# Reshaping a minibinder against a Methylomonas GGDEF protein

The target is a GGDEF domain-containing protein from Methylomonas.

Target sequence: MDIDRFKRINDSYGHIIGDNVIKFVASLMCQFAFPHHHVARYGGEELAIIMPDTTLEEAREICENIRAAMEKSHLRRKANNEVIGIVTISIGIARLQCGENVENFIIRADKALYQAKENGRNRVVC

Starting binder: EEIKELDKNQTEEEVKKILEKLGYKEDENYPPLEIYKRSDGKESYMLNYIKKDKKYKKPIELMAFYDENGKLLAATLVKDDKFYKLKLN

Folding the sequences together gives this model.
């Protein structure tokens, strides 16, 4: 999962605001995820959900709900009313295959994420 | 993940007192982030707290979400880049 145009946010509003946006997105992920799912920051601007005991259809629905909720959220800094606006996310999903190592699993999810960005961002790709 | 003393509808002051007893302090580097939803007209905001804990490489972070009346809605805990939804009573 990756925040669309995140470098632009950091360049326009600074890293402090960019970090707050990441924290908000991660909190949305936690709200929609099942209690047995794991949400983590996977690098400077990437977020991940590990979804044990979850079908691909369930994972797709959860991710779409997160994407839609993020699209509907309007952000601003309370202190000075600086409007950040709408920030969207792109999501790649992969389901672990029998006998697959972790590296290949992550690569497939990353390819799906790349495809979501290439297809116009603000979308979920399996 | 749970902090037993945190409950829905607590005020910012009540939450601050609870968190201070547990070793948290408000993170002065992160001003409040306001979240407003266009479709329902409701607003919320997020405050950040931190606690230094030798068990972890980074300070533990807590994000508290409040409604427009300053009442606690939700909270998220961060431990070494892992995010946990806090259960509120």
């Amino acid at each position: 999962m990756d925040i669309d145009r995140f470098k632009r946010i950091n360049d326009s509003y600074g890293h402090i605001i960019g970090d707050n946006v990441i924290k908000f997105v991660a909190s949305l992920m936690c709200q929609f995820a099942f209690p047995h799912h794991h949400v983590a920051r996977y690098g400077g601007e990437e977020l991940a959900i590990i979804m044990p005991d979850t079908t691909l259809e369930e994972a797709r629905e959860i991710c779409e709900n997160i994407r839609a909720a993020m699209e509907k959220s309007h952000l601003r800094r309370k202190a000075n009313n600086e409007v950040i606006g709408i920030v969207t996310i792109s999501i790649g999903i992969a389901r672990l295959q029998c006998g697959e190592n972790v590296e290949n699993f992550i690569i497939r999810a990353d390819k799906a994420l790349y495809q979501a960005k290439e297809n116009g961002r603000n979308r979920v790709v399996c | 993940e749970e902090i037993k003393e945190l409950d829905k509808n607590q005020t910012e002051e009540e939450v601050k007192k609870i968190l201070e007893k547990l070793g948290y302090k408000e993170d002065e580097n992160y001003p409040p982030l306001e979240i407003y939803k266009r479709s329902d007209g409701k607003e919320s905001y997020m405050l950040n707290y931190i606690k230094k804990d030798k068990k972890y490489k980074k300070p533990i972070e807590l994000m508290a979400f409040y409604d427009e009346n300053g009442k606690l809605l939700a909270a998220t805990l961060v431990k070494d880049d892992k995010f946990y939804k806090l259960k509120l009573n």

Every structure and effect described here comes from computational prediction, not measurement.

## 1. R38E and M63L

The thing to know about R38E with M63L is that the pair strengthens the predicted interaction. In a binder loop, Arg38 only rests against target His74. Glu38 also hydrogen-bonds to that histidine and pairs its backbone with target Lys72, extending the strand pairing between the proteins. Leu63, on the binder's third strand, touches target Lys23 as methionine did. An acid plausibly suits this basic target strand better than arginine, though neither change is tested alone. Both enter the template, the best design so far.

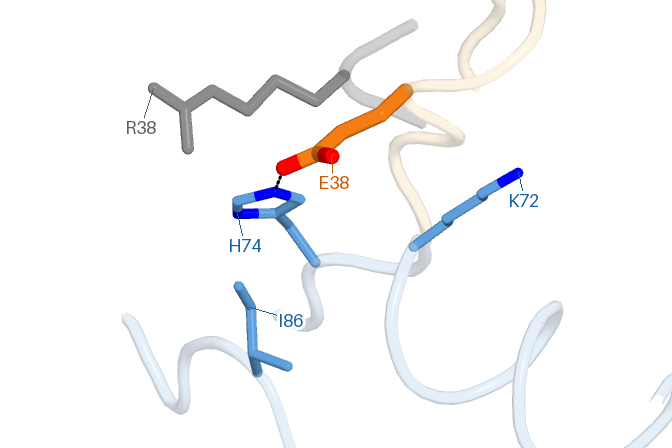
R38E beside target Lys72 and His74, with the old side chain gray, the new one orange and target residues blue. Dashes in these pictures mark polar contacts in a single prediction; only those that persist from model to model count as bonds in the text.

## 2. E34A

Following E34A, the target is expected to be bound better than by the template. On the binder's first strand, alanine gives up a salt bridge to target Arg76 but keeps the backbone hydrogen bond to it and still lies against Arg76 and Lys78. Binder Tyr45 now reaches target Lys78, while binder Tyr30 loses a hydrogen bond to target Lys23. The bridge may be dispensable because binder Glu43 also pairs with Arg76. Ala34 is carried forward.

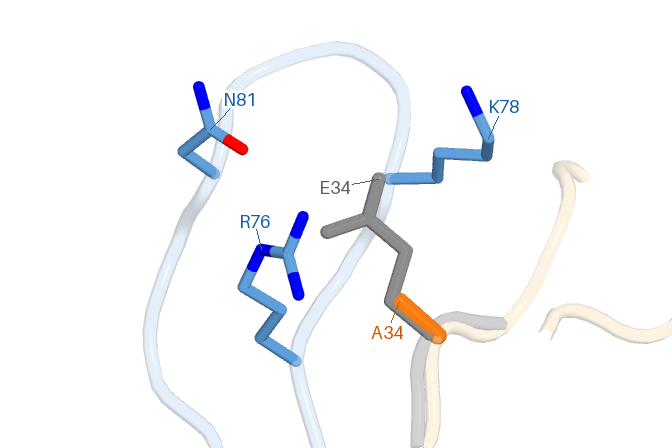
E34A with target Arg76, Lys78 and Asn81.

## 3. L33S and E61R

The L33S and E61R mutant is one to drop, with weaker predicted binding. On the first strand, Ser33 trades leucine's hydrophobic contact with target Phe24 for a hydrogen bond to target Asn20. On the third, Arg61 replaces the salt bridge to target Lys23 with a close approach of positive charges. Either could account for the loss.

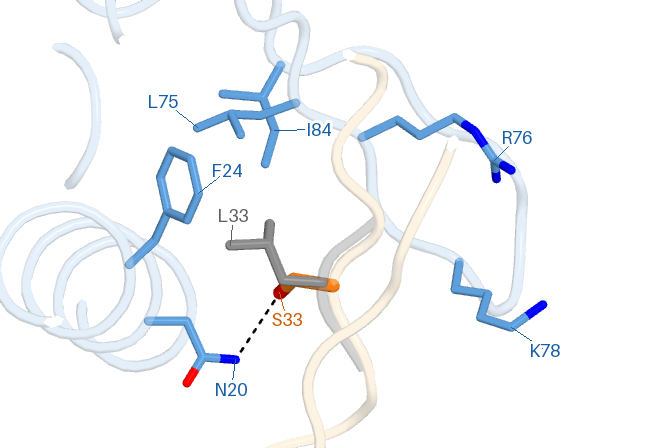
L33S among target residues including Asn20, Phe24 and Leu75.

## 4. I60P

The I60P mutant shows reduced binding in the model and is set aside. Neither residue at this third-strand position makes lasting contact with the target, yet binder Asp81 stops resting against target Arg41. Proline lacks an amide hydrogen and constrains the backbone, so it probably disturbs the sheet that presents the binding residues.

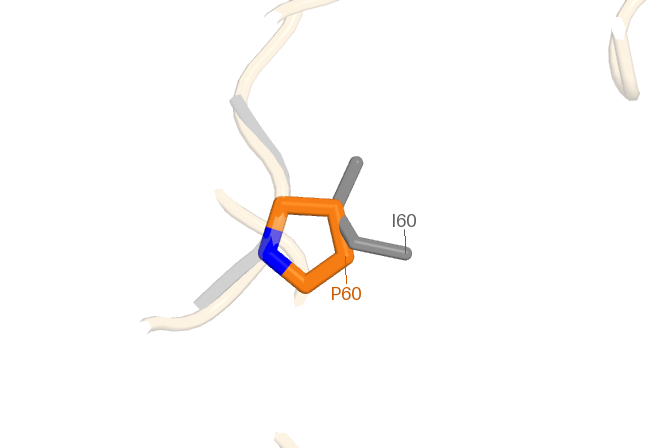
I60P, with no target residue near enough to draw.

## 5. Y30D and E43Y

In terms of predicted binding, Y30D with E43Y makes the binder inferior to the template. Loop residue Tyr30 covers target Ile16, Asp19 and Asn20 and hydrogen-bonds to Asp19; aspartate exchanges all this for a salt bridge to target Lys23. On the second strand, Tyr43 abandons the salt bridge to target Arg76 and finds no steady partner. The new charge pair apparently cannot repay the combined losses.

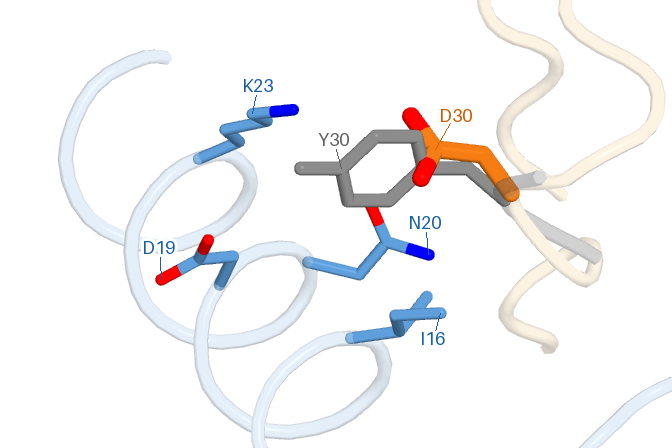
Y30D with target Ile16, Asp19, Asn20 and Lys23.

## 6. A34I and L63E

Together, A34I and L63E weaken the modelled interaction, so neither is kept. Ile34 has the same target partners as alanine. Glu63 stays against target Lys23 and adds a hydrogen bond to target Ser27, but binder Thr76 loses its packing on that serine, and binder Tyr45 leaves target Lys78. The cost could lie in partly burying a carboxylate at 63 or in the added bulk at 34.

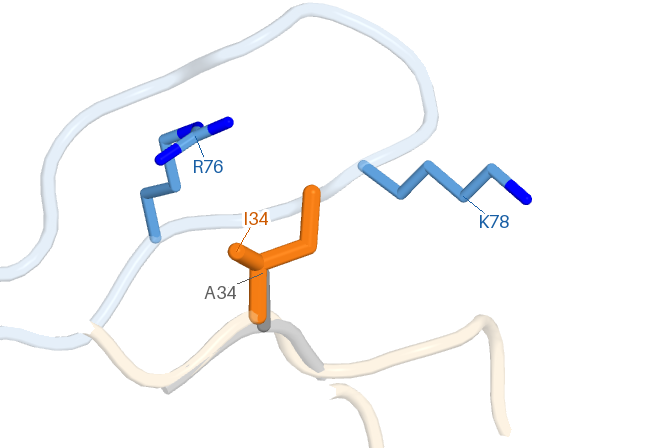
A34I beside target Arg76 and Lys78.

## 7. K82V

Following K82V, the target is predicted to be bound about as well as by the template. Lysine and valine alike only graze target Val39 and Ala40 from the binder's fifth strand, which may explain the indifference. The template keeps Lys82.

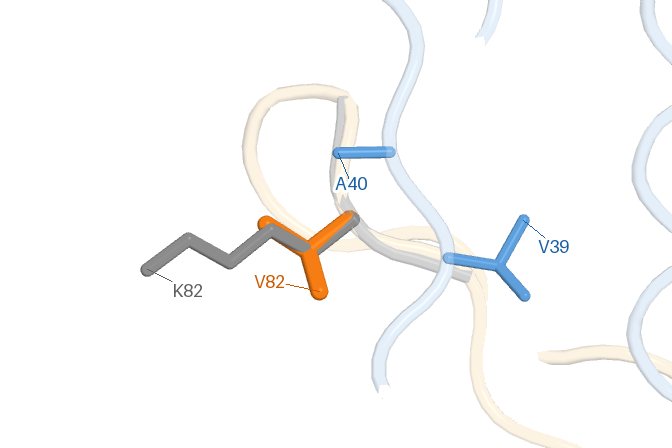
K82V near target Val39 and Ala40.

## 8. F83M

The F83M mutant is a discard, computed to bind worse. Phe83, on the fifth strand, sits against target Ala26, Val39, Ala40 and Arg41 and pairs its backbone with Val39. Methionine preserves all of this and even reaches target Cys30, so the contacts alone do not explain the result. A rigid, flat ring may fill this site better than a flexible chain.

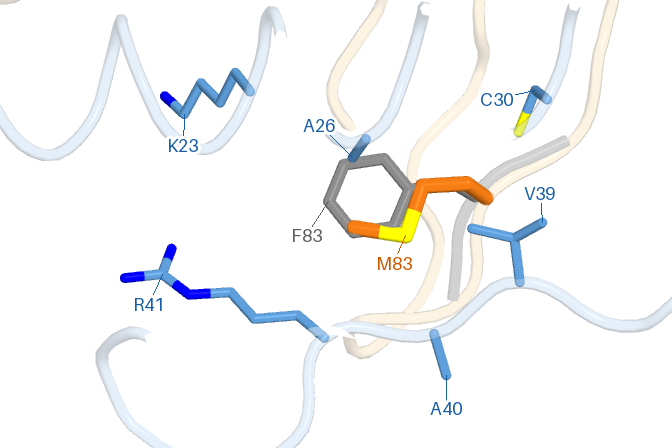
F83M among target residues including Ala26, Cys30, Val39, Ala40 and Arg41.

## 9. Y36F and T76S

The Y36F and T76S mutant shows essentially unchanged predicted binding. On the first strand, Phe36 retains both the packing and the backbone bond with target His74. On the fourth, Ser76 still hydrogen-bonds to target Ser27, though without threonine's packing. The tyrosine hydroxyl and threonine methyl seem to matter little when removed together, and the template stands.

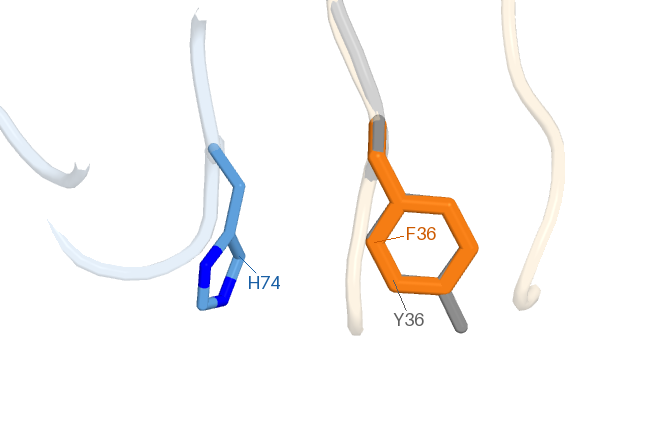
Y36F beside target His74.

## 10. E2F

For predicted binding, E2F makes the binder superior to the template. Position 2 lies in the binder's N-terminal loop, where neither glutamate nor phenylalanine holds on to the target, so the contacts offer no explanation. Phe2 joins the template.

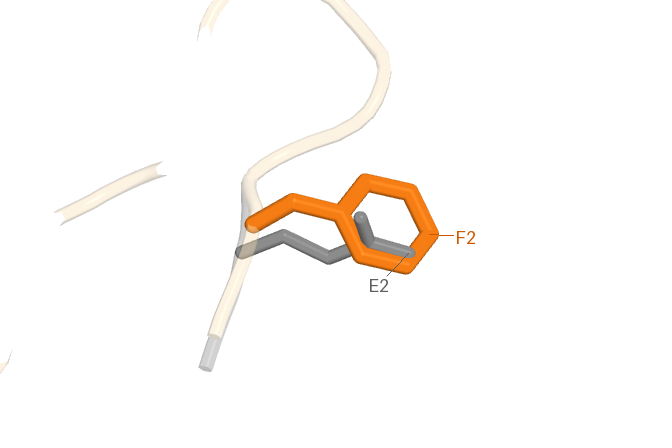
E2F, with no target residue within drawing range.

## 11. Y66F

The point about Y66F is that it leaves the modelled interaction about where it was. This third-strand position does not steadily engage the target with or without its hydroxyl. Tyr66 stays.

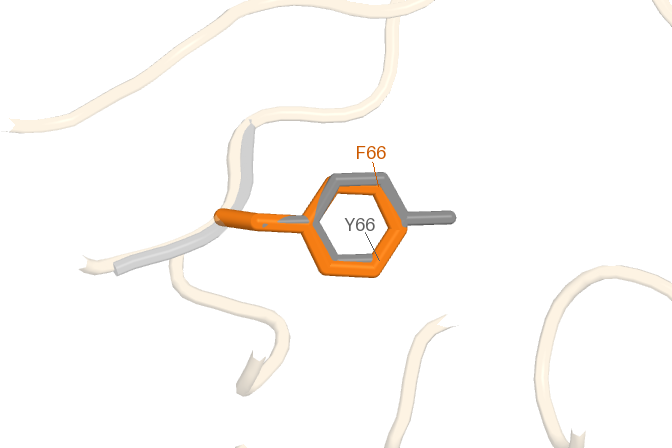
Y66F, with no target residue close enough to show.

## 12. L33Y and F83I

Following L33Y and F83I, the target is expected to be bound far worse than by the template. Tyr33 gives up target Phe24 and lies instead against target Asn20, Arg77 and Ile84. Ile83 keeps the backbone bond to target Val39 and touches Cys30, but no longer reaches Arg41. Binder Lys85 also loses target Gln31. Disturbing two hydrophobic sites at once may explain the size of the drop, though their shares cannot be separated.

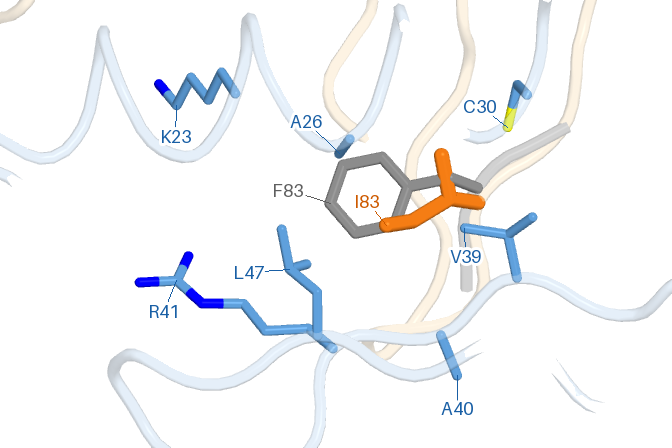
F83I among target residues including Ala26, Cys30, Val39, Ala40 and Arg41.

## 13. L33I and L63E

The L33I and L63E mutant is one to reject, with far weaker predicted binding. Ile33 is still hydrophobic, but it meets target Asn20 and Leu75 instead of Phe24. Glu63 again hydrogen-bonds to target Ser27 while binder Thr76 loses its packing there. Both patterns appeared in earlier unfavorable mutants, which casts suspicion on each without isolating either.

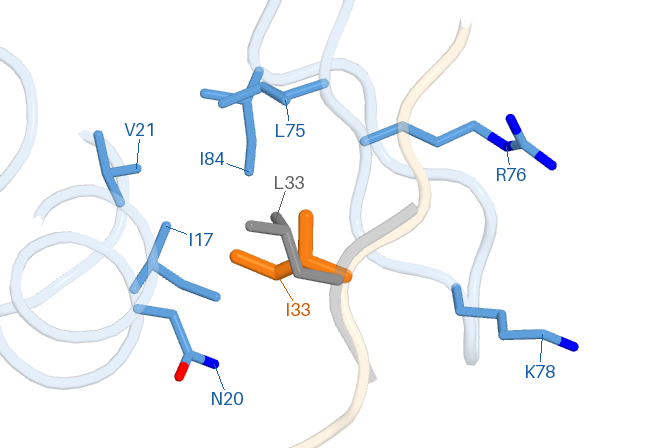
L33I among target residues including Asn20, Val21 and Leu75.

## 14. E61F

The E61F mutant shows reduced computed binding and is not kept. Phenylalanine only brushes target Lys23, where glutamate formed a salt bridge. Binder Met46 and Asn48 pick up contacts with that lysine, evidently without compensating. Because this change comes alone, it is the clearest sign that an acid suits position 61.

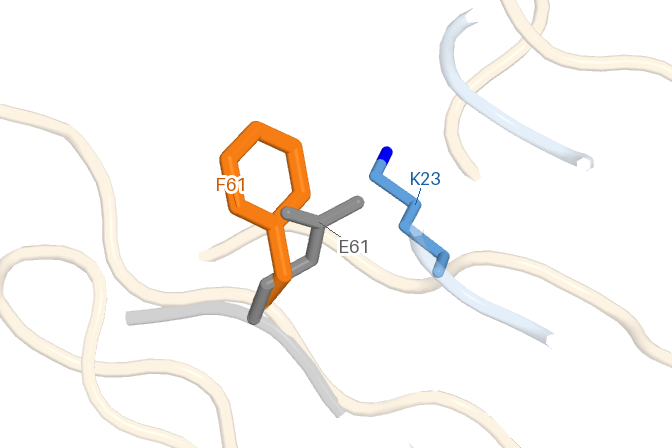
E61F beside target Lys23.

## 15. E1I and N29K

As modelled, E1I with N29K lifts binding above that of the template. The binder's first residue has no lasting target contact in either form. In the loop before the first strand, Lys29 settles against target Ile16, which asparagine hardly reached, and binder Tyr30 regains its hydrogen bond to target Lys23. Lysine's long aliphatic stem plausibly suits isoleucine, but the credit belongs to the pair. Both are carried forward.

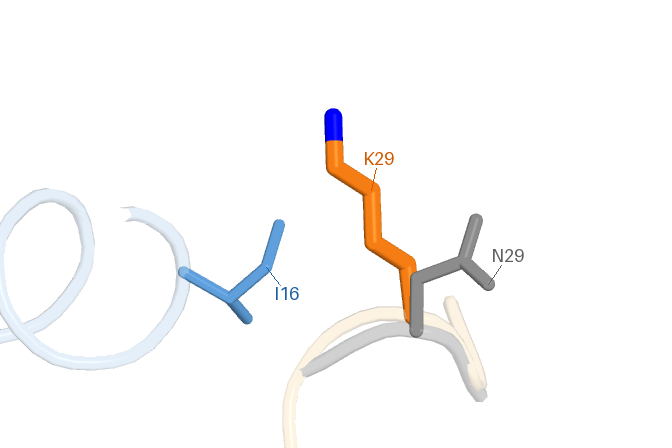
N29K beside target Ile16.

## 16. K8L and Y84F

K8L with Y84F leaves the predicted interaction much as it was. Binder loop position 8 has no steady target partner, and either ring at fifth-strand position 84 merely skims target Cys30. Binder Pro31 gains a contact with target Ile17 to no evident benefit, and neither change is adopted.

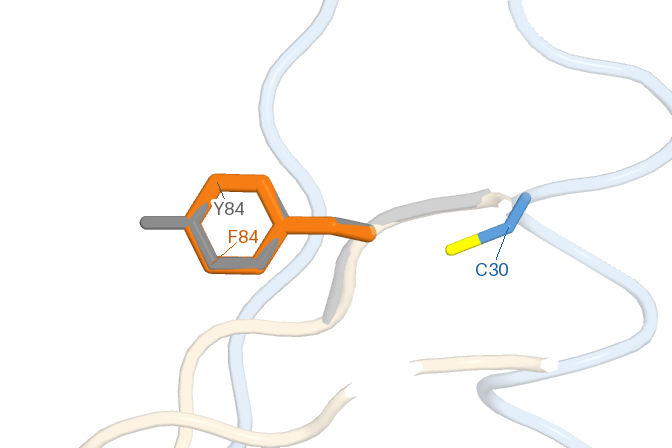
Y84F near target Cys30.

## 17. Y36Q

Following Y36Q, the target is expected to be bound about as well as by the template. Gln36 keeps the backbone bond to target His74 but loses the ring's packing, and binder Glu38 also lets go of that histidine. Backbone pairing thus seems to matter more here than side-chain contact with His74. Tyr36 is retained.

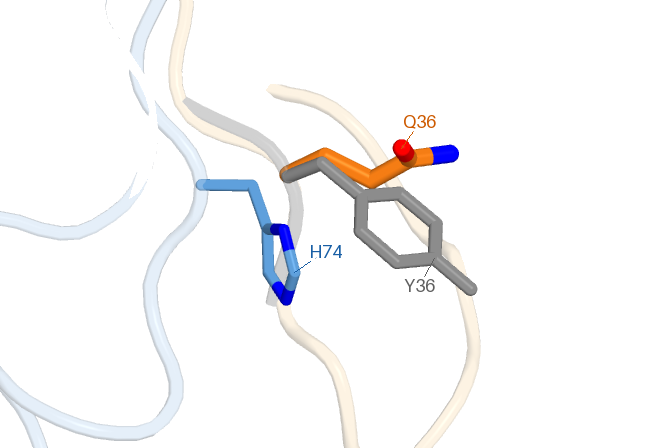
Y36Q beside target His74.

## The final design and what the target wants

The best design is mutant 15, which carries E1I, E2F, N29K, E34A, R38E and M63L. It is predicted to bind far better than the starting binder, with a confidently modelled interface.

Final binder: IFIKELDKNQTEEEVKKILEKLGYKEDEKYPPLAIYKESDGKESYMLNYIKKDKKYKKPIELLAFYDENGKLLAATLVKDDKFYKLKLN

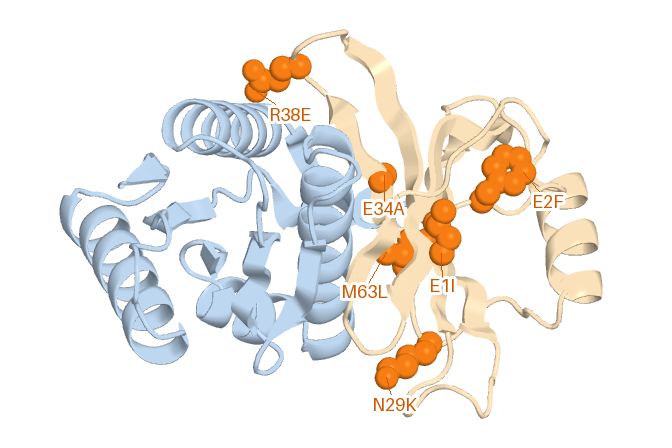
The final complex, with the target pale blue, the binder pale orange and side chains that differ from the start as orange spheres.

The predictions favor a binder that pairs its backbone with two target strands and covers the nearby helix with side chains. Binder positions 32, 34, 36 and 38 pair with the target from Lys78 back to Lys72, while 81 and 83 pair with target Arg41 and Val39. Alanine is preferred to glutamate at 34, and position 36 tolerates tyrosine, phenylalanine or glutamine. At 83, phenylalanine is favored over methionine and possibly isoleucine.

Against the helix, the predictions favor an acid at binder position 61, facing target Lys23. On the weaker evidence of paired changes, they also favor binder Lys29 and Tyr30 over target Ile16, Leu33 on target Phe24 and an uncharged Leu63 against target Lys23, along with binder Glu38 and Glu43 by the basic target strand.

They argue against proline at binder position 60, loss of the acid at 61 and loss of the ring at 83. Less certainly, they disfavor glutamate at 63 and any replacement at 33 that gives up target Phe24.